Biochemist: The target is a KaiB domain-containing protein from Burkholderiales: MTDDPRVPDFVDLRLYVTGATPASARAVVNARRFCETHLAGRYRLEVLDIGEHVEQATIDQIVAAPTLIRLAPLPQRRFIGDLSDAERLRRGLDPMPALQGLPAAGVPQ

The starting antibody Fv, numbered sequentially along each chain, is: VH: EVQLVESGPSLVKPSQTLSLTCSVTGDSITRVFWNWIRKFPGNKLEFMGYILSKRIIFYKPSLKSRISITRDTSKNQYFLQLNSVTAEDTATYYCARNPLSLGSSSPGFDYWGQGTSVTVSS VL: DIQMTQTTSSLSASLGDGITISCRASQDVKKMLNWYQQKPDGTVKLLIYYSSRLHSGVPSRFSGSGSGTDYSLTISNLEQEDIATYFCQQGNSPPSTFGGGTKLEIK

Folding the sequences together gives this model.
């Protein structure tokens, strides 16, 4: 699925990993689970080996692995580590954070 | 359309190395996860490992001492080597894709090869 | 490793019937559970992913459900082409593991 204007809040994600570490393996599983749970039908996720994509990682300002970066929508968001905190990811990666983060009347946060 | 085709010997002697090739068309092997899975007599399936990149390779721990997965990006092929085989390695071997970057969905093993039967026997 | 159990190894059913195949994980797999069909000619196809999502091109008579440790595949209005072995597979905890399979025969 491309960046179709009829797909609101499309989320473009890149996950940088290095080596076959346990943290990288957990990050891949956790990122996939998050996307299927919260972004089904409206995301693109690429997994890149930082060692094979050094120039792109520099452009994306990646300083550690594993790191997940939201490339779209702007502004960019970065999450370092194995991505085990699904609620923190949801608040930071969903394109409507202002509505999700507000304590609404009748909806506890 | 993505297609995967396994090739290699159908008979391997004990203690030798089993070497298989997966030839991929319709997709590049450089970005998603490319897997080896085998099916034993009696219908038991075993995930063996995957390759994402030259440096990102996962092996099932019980196979780690004997298995190697590599790729040739110029031929769009990836490979399985399984060392020191015994009759217990007799199985049908499959290559399979696991995409994490295909569109808006990331299903499991969404394309499989037809499988290649390998017998380990004297 | 997470053990995946399909307690029914074979089923026999008539055309037009519905069946349900069960799969149990030894621990919570958080809906990272897929179903595959292997036809007698050896062809393997993905049917269901993330517990209940239908893969592209799969007939709607296939459906999946479950969470935690207990999952199922339902096939309604059975057709001759559904003769196959069905496998569940978890992708939550590496290494990925498969159920033992359930062979479906149609009388």

Structural biologist: All structures and outcomes here are computed predictions about the binding interface, not measurements.

Biochemist: The first trial puts glutamate in place of heavy-chain Ser101, valine in place of heavy-chain Gly108 and tryptophan in place of light-chain Tyr50. What happens?

Structural biologist: Tyr50 packs against target Glu36 and Thr37, hydrogen-bonding to the latter; the others only graze the target. The combination is predicted to be severely damaging. No reliable pose emerges, so no single mutation can be blamed.

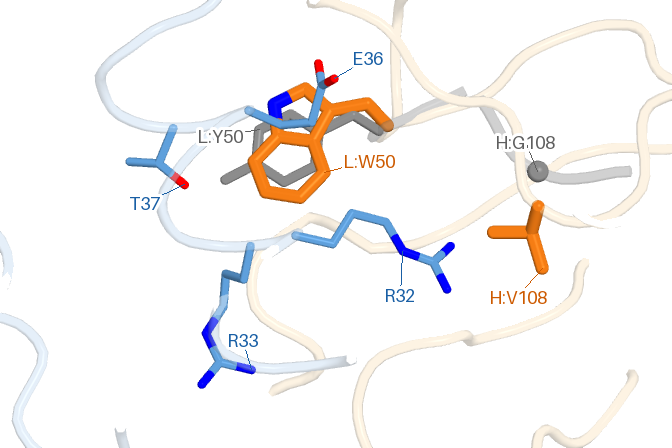
Light-chain Trp50 and heavy-chain Val108 near target Arg32, Glu36 and Thr37, with old side chains gray, new ones orange and target residues blue. Only one of the repeated predictions is pictured each time, with dashes for its possible hydrogen bonds; some don't hold up in repeat predictions, and the text doesn't count them.

Biochemist: What about heavy-chain leucine in place of Phe33, tyrosine in place of Ser53 and arginine in place of Ser101?

Structural biologist: Phe33 rests on target Val28 and Val47, Ser53 hydrogen-bonds to target Asp49, and Ser101 is peripheral. The set is predicted to be tolerated, without gain. Leucine loses that packing, but tyrosine lies against target Val47, Leu48 and His53, perhaps compensating.

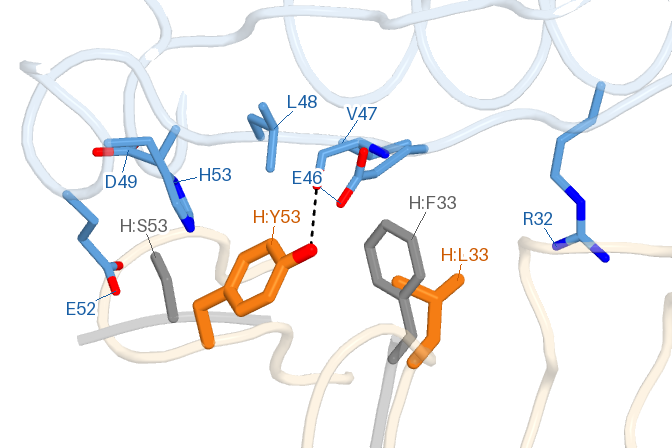
Heavy-chain Tyr53 and Leu33 with target Arg32, Val47, Leu48 and His53.

Biochemist: And histidine in place of heavy-chain Arg31, with aspartate in place of light-chain Met32?

Structural biologist: Arg31 has no stable contact, while Met32 lies against target Arg32 and Arg33. The pair is expected to hurt. The pose is uncertain, but aspartate's favorable charge may not replace methionine's packing.

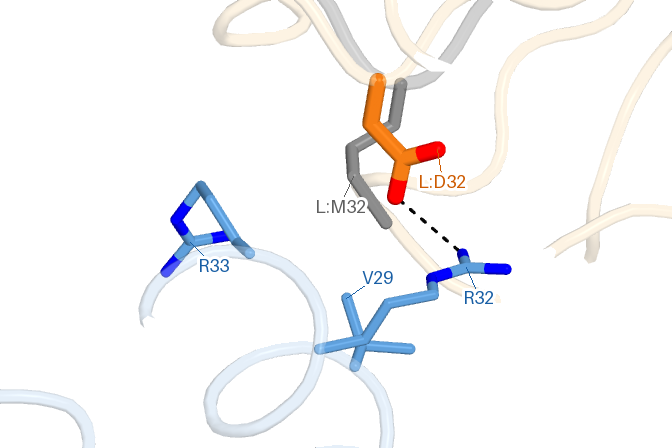
Light-chain Asp32 near target Val29, Arg32 and Arg33.

Biochemist: How about glutamine in place of heavy-chain Pro107 and tryptophan in place of light-chain Asn34?

Structural biologist: Pro107 brushes target Arg32, and Asn34 makes no lasting contact. This comes out behind in the prediction, with no dependable pose. Tryptophan might crowd the antibody's own loops.

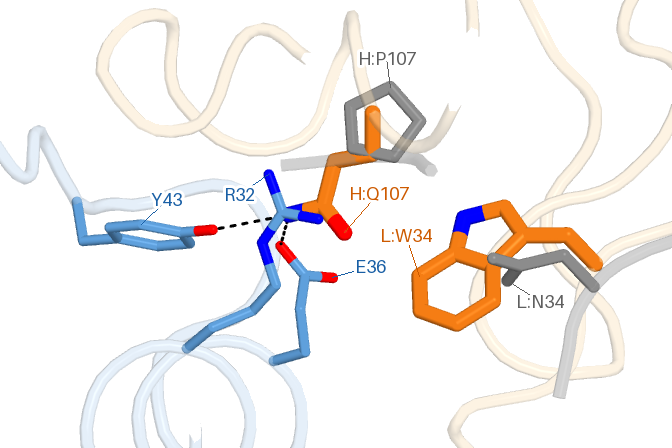
Heavy-chain Gln107 and light-chain Trp34 with target Arg32, Glu36 and Tyr43.

Biochemist: What does histidine in place of heavy-chain Leu100 do?

Structural biologist: Leu100, in CDR-H3, leans on target Arg32. The variant ranks about level, so the parent sequence stays. Histidine instead meets target Glu46 and Val47, hydrogen-bonding to the Val47 backbone, apparently an even trade.

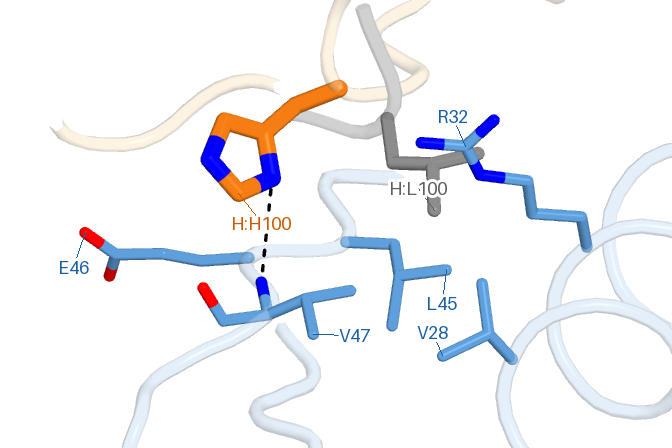
Heavy-chain His100 among target Arg32, Glu46 and Val47.

Biochemist: Next come leucine in place of heavy-chain Ile56, asparagine in place of heavy-chain Ser106 and serine in place of light-chain Gly91.

Structural biologist: Ile56, in CDR-H2, covers target Val17, Thr18, Gly19 and Asp49. Ser106 has no steady partner, and Gly91 skims target Val29. The trio is predicted to be strongly advantageous and becomes the parent sequence. The new side chains add little contact, but heavy-chain Ser53 and the Arg55 backbone now hydrogen-bond to target Glu52, so the loop may sit better.

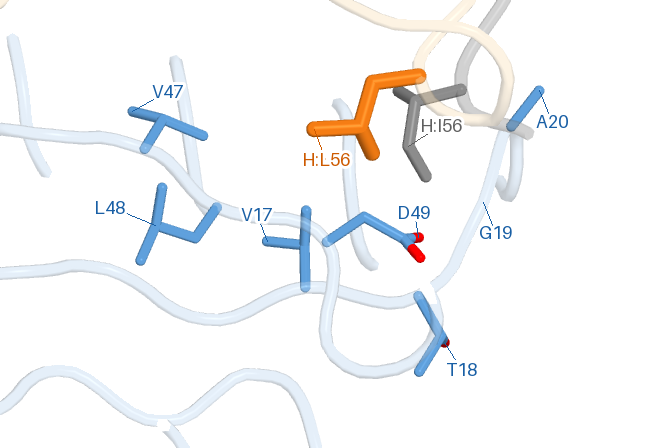
Heavy-chain Leu56 beside target Val17, Gly19 and Asp49.

Biochemist: What about tryptophan in place of heavy-chain Asn98 and glutamine in place of light-chain Tyr50?

Structural biologist: Asn98 hydrogen-bonds to target Arg32, and Tyr50 still lies on target Glu36 and Thr37. The variant ranks far lower. Its pose is unresolved; losing either grip on that helix could be responsible.

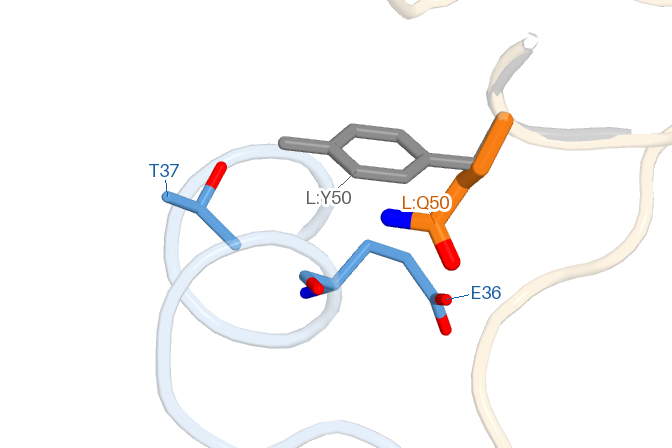
Light-chain Gln50, overlaid on the parent's pose, by target Glu36 and Thr37.

Biochemist: And isoleucine back in place of heavy-chain Leu56, with methionine in place of light-chain Ser91?

Structural biologist: Leu56 contacts target Val17, Gly19 and Asp49, while Ser91 just reaches target Val29. This comes out ahead in the prediction, and both mutations are kept. Isoleucine now reaches target Val47 and Leu48, possibly fitting that strand better; methionine still only skims Val29.

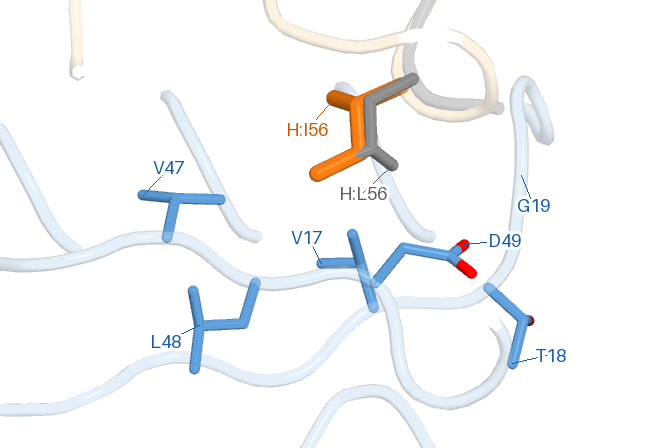
Heavy-chain Ile56 against target Val17, Val47, Leu48 and Asp49.

Biochemist: What of valine in place of light-chain Pro95?

Structural biologist: Pro95, in CDR-L3, has no persistent target contact. The mutation is expected to help and joins the parent sequence. Valine makes none either, but light-chain Pro94 gains target Arg26 and heavy-chain Leu100 gains target Glu46, suggesting an indirect effect through loop shape.

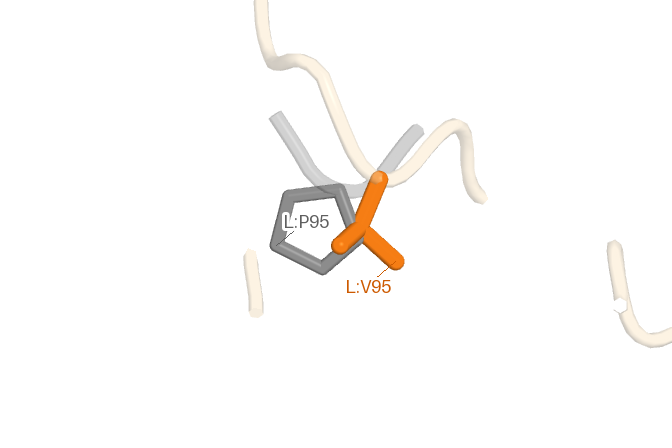
Light-chain Val95, with no target residue near enough to draw.

Biochemist: Now take phenylalanine in place of heavy-chain Asn106, aspartate in place of light-chain Tyr49 and leucine in place of light-chain Asn92.

Structural biologist: Asn106 and Tyr49 both graze target Glu36, and Asn92 hydrogen-bonds to target Arg33. These are expected to hurt badly, leaving no credible pose. Leucine cannot form that bond, and aspartate might repel Glu36.

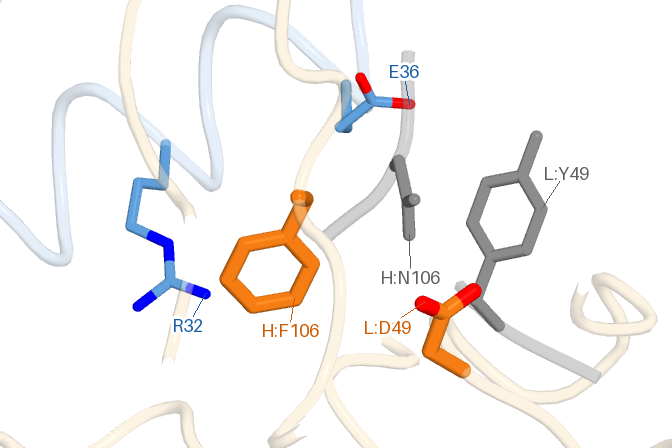
Heavy-chain Phe106 and light-chain Asp49 near target Arg32 and Glu36.

Biochemist: How about light-chain phenylalanine in place of Lys30, alanine in place of Ser93 and glycine in place of Pro94?

Structural biologist: Lys30 touches target Arg33 despite their like charges, Ser93 brushes target Val29, and Pro94 nestles against target Ala25, Arg26 and Val29. The set falls far behind in the prediction. The pose is unreliable, but glycine would plausibly surrender both packing and rigidity.

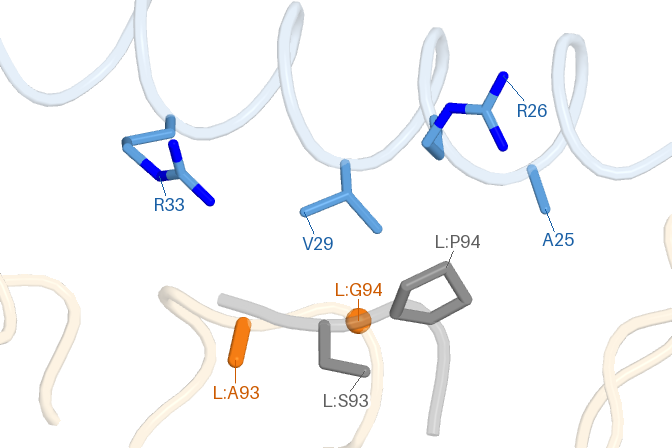
Light-chain Gly94 and Ala93 by target Ala25, Arg26 and Val29.

Biochemist: And valine in place of heavy-chain Ser105, with tyrosine in place of both light-chain Asn92 and Pro94?

Structural biologist: Ser105 lightly touches target Glu36 and Tyr43, while Asn92 and Pro94 hold the target helix. This is predicted to be very damaging. There is no trustworthy pose, though the tyrosines may be too bulky there.

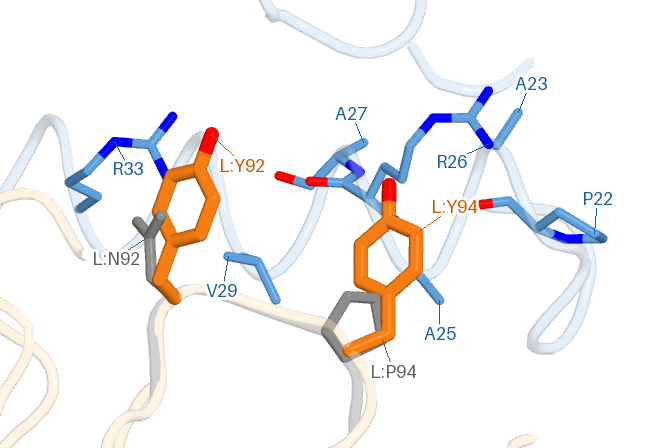
Light-chain Tyr92 and Tyr94, overlaid on the parent's pose, near target Arg26, Val29 and Arg33.

Biochemist: What about glutamate in place of heavy-chain Ser53, lysine in place of heavy-chain Arg55 and valine in place of light-chain Met91?

Structural biologist: Ser53 and the Arg55 backbone hydrogen-bond to target Glu52, Arg55 forms a salt bridge with target Asp49, and Met91 is marginal. The ranking hardly moves, and the parent sequence stands. Lysine keeps the backbone bond without the bridge. Glutamate bonds to target His53, perhaps offsetting repulsion from Glu52.

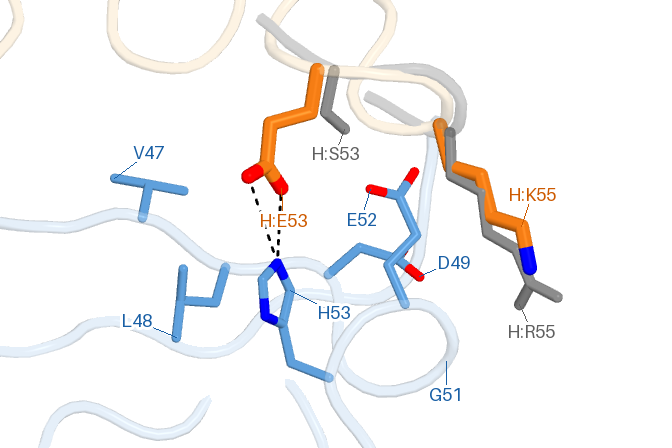
Heavy-chain Lys55 and Glu53 with target Asp49, Glu52 and His53.

Biochemist: And histidine in place of heavy-chain Arg55, with serine in place of light-chain Tyr50?

Structural biologist: Arg55 spans target Asp49, Gly51 and Glu52; Tyr50 covers target Glu36 and Thr37. The pair ranks lower. Histidine makes only glancing contact, and serine hydrogen-bonds to Glu36 without the ring's packing. Either loss could matter.

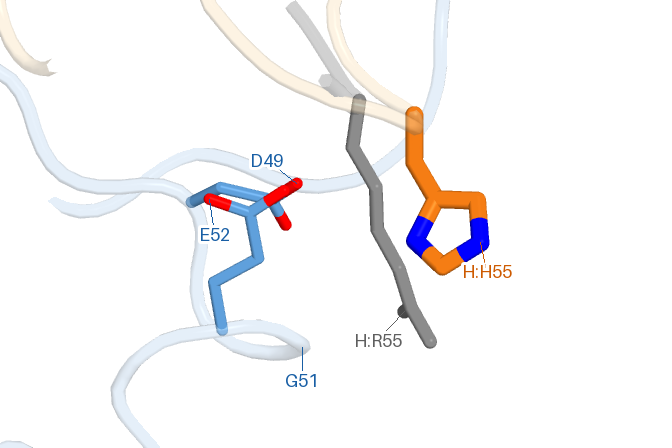
Heavy-chain His55 near target Asp49, Gly51 and Glu52.

Biochemist: What does lysine in place of heavy-chain Pro107 do?

Structural biologist: Pro107 now has no steady contact. The mutation is predicted to be tolerated but isn't kept. Lysine finds no partner either, and CDR-H3 seems merely to exchange contacts, bonding to target Gly41 through Gly103 instead of Ser104.

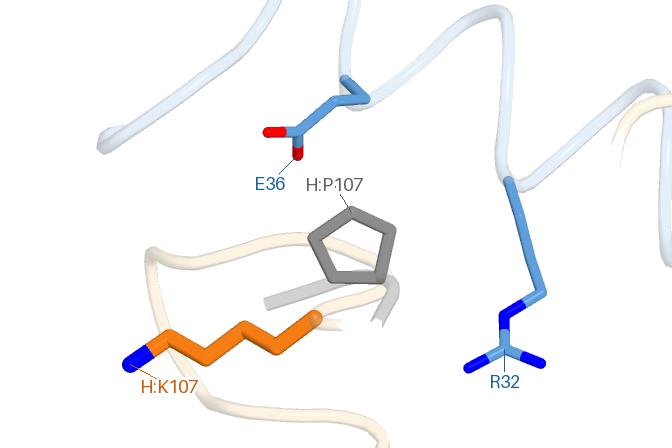
Heavy-chain Lys107 with target Arg32 and Glu36.

Biochemist: Then glycine in place of heavy-chain Ser104, isoleucine in place of heavy-chain Ser105 and phenylalanine in place of light-chain Tyr50?

Structural biologist: Ser104 hydrogen-bonds to the backbone of target Gly41 and Tyr43, Ser105 is peripheral, and Tyr50 bonds to target Thr37. This comes out even in the prediction and isn't adopted. Glycine retains the Gly41 bond, and phenylalanine still packs against Glu36 and Thr37, suggesting that tyrosine's hydroxyl is dispensable.

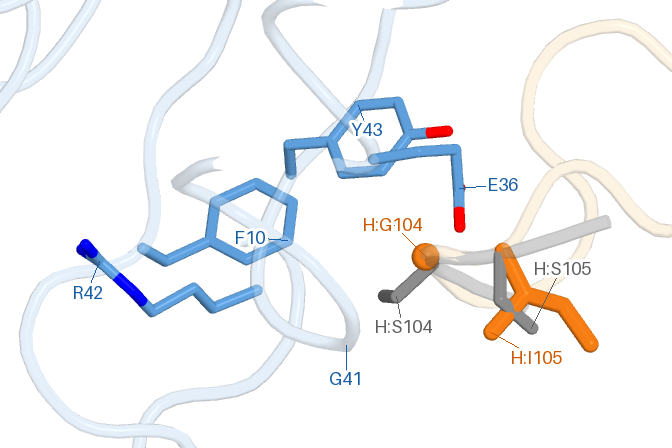
Heavy-chain Gly104 and Ile105 by target Glu36, Gly41 and Tyr43.

Biochemist: How about serine in place of heavy-chain Asn106 and tyrosine in place of light-chain Lys30?

Structural biologist: Asn106 skims target Arg32 and Glu36, and Lys30 abuts target Arg33. No real change is expected, so the parent sequence remains. Tyrosine packs against Arg33 without repulsion, but heavy-chain Ser104 loses its contacts, possibly cancelling any benefit.

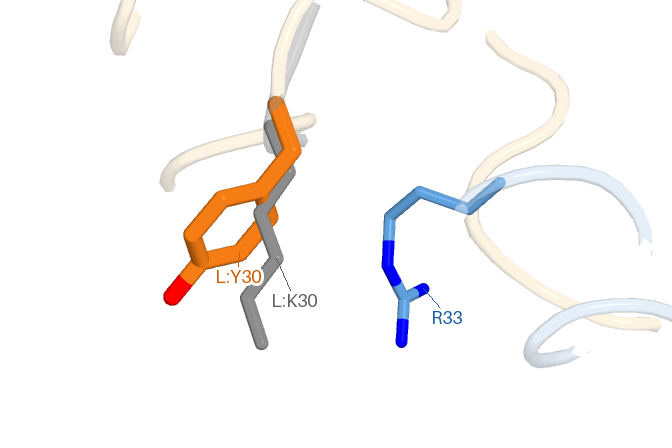
Light-chain Tyr30 beside target Arg33.

Biochemist: And phenylalanine in place of heavy-chain Ser104?

Structural biologist: Ser104 holds the target backbone at Gly41 and Tyr43. The variant ranks about the same and isn't retained. The ring settles against target Val7, Phe10, Gly41 and Arg42, seemingly trading hydrogen bonds for comparable packing.

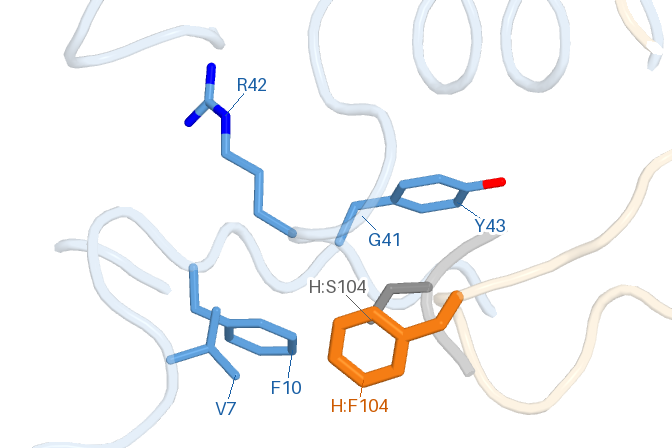
Heavy-chain Phe104 against target Val7, Phe10, Gly41 and Arg42.

Biochemist: Which design is best overall?

Structural biologist: The one carrying heavy-chain Asn106 and light-chain Met91 and Val95. It ranks far above the start, with a confidently predicted interface: VH: EVQLVESGPSLVKPSQTLSLTCSVTGDSITRVFWNWIRKFPGNKLEFMGYILSKRIIFYKPSLKSRISITRDTSKNQYFLQLNSVTAEDTATYYCARNPLSLGSSNPGFDYWGQGTSVTVSS VL: DIQMTQTTSSLSASLGDGITISCRASQDVKKMLNWYQQKPDGTVKLLIYYSSRLHSGVPSRFSGSGSGTDYSLTISNLEQEDIATYFCQQMNSPVSTFGGGTKLEIK

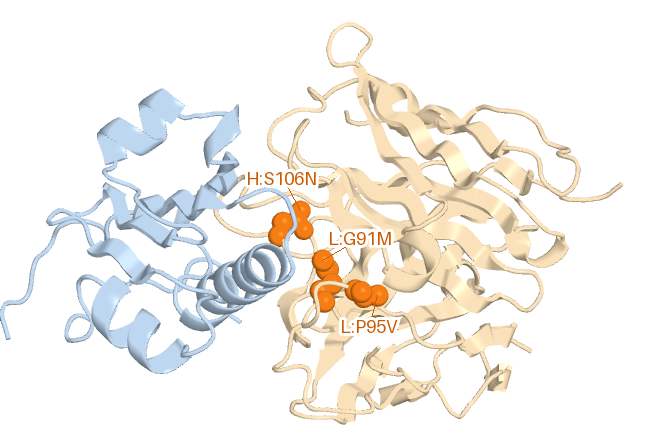
The final complex, with the target pale blue, the binder pale orange and changed side chains as orange spheres.

Biochemist: So what does this target want from a binder?

Structural biologist: The predictions favor a hold on both its helix and its neighboring strand. Along the helix, that means compact light-chain Pro94 against target Val29, hydrogen-bonding light-chain Asn92 and heavy-chain Asn98 at target Arg33 and Arg32, and packing from light-chain Met32 and heavy-chain Phe33. Target Glu36 and Thr37 suit tyrosine or phenylalanine at light-chain 50, with light-chain Arg53 supplying a salt bridge to Glu36.

Around the strand, they favor aliphatic heavy-chain Leu52 and Ile56 over target Val47 and Val17, and arginine or lysine at heavy-chain 55 beside target Asp49 and Glu52. Heavy-chain 100 and 104 accept either polar or hydrophobic contacts, and the gains come with mutations that hardly touch the target.

They disfavor replacing those asparagines with bulky or nonpolar residues, losing Pro94, or putting tryptophan, glutamine or serine at light-chain 50. Each of those mutations comes with others, so their individual costs remain inferences.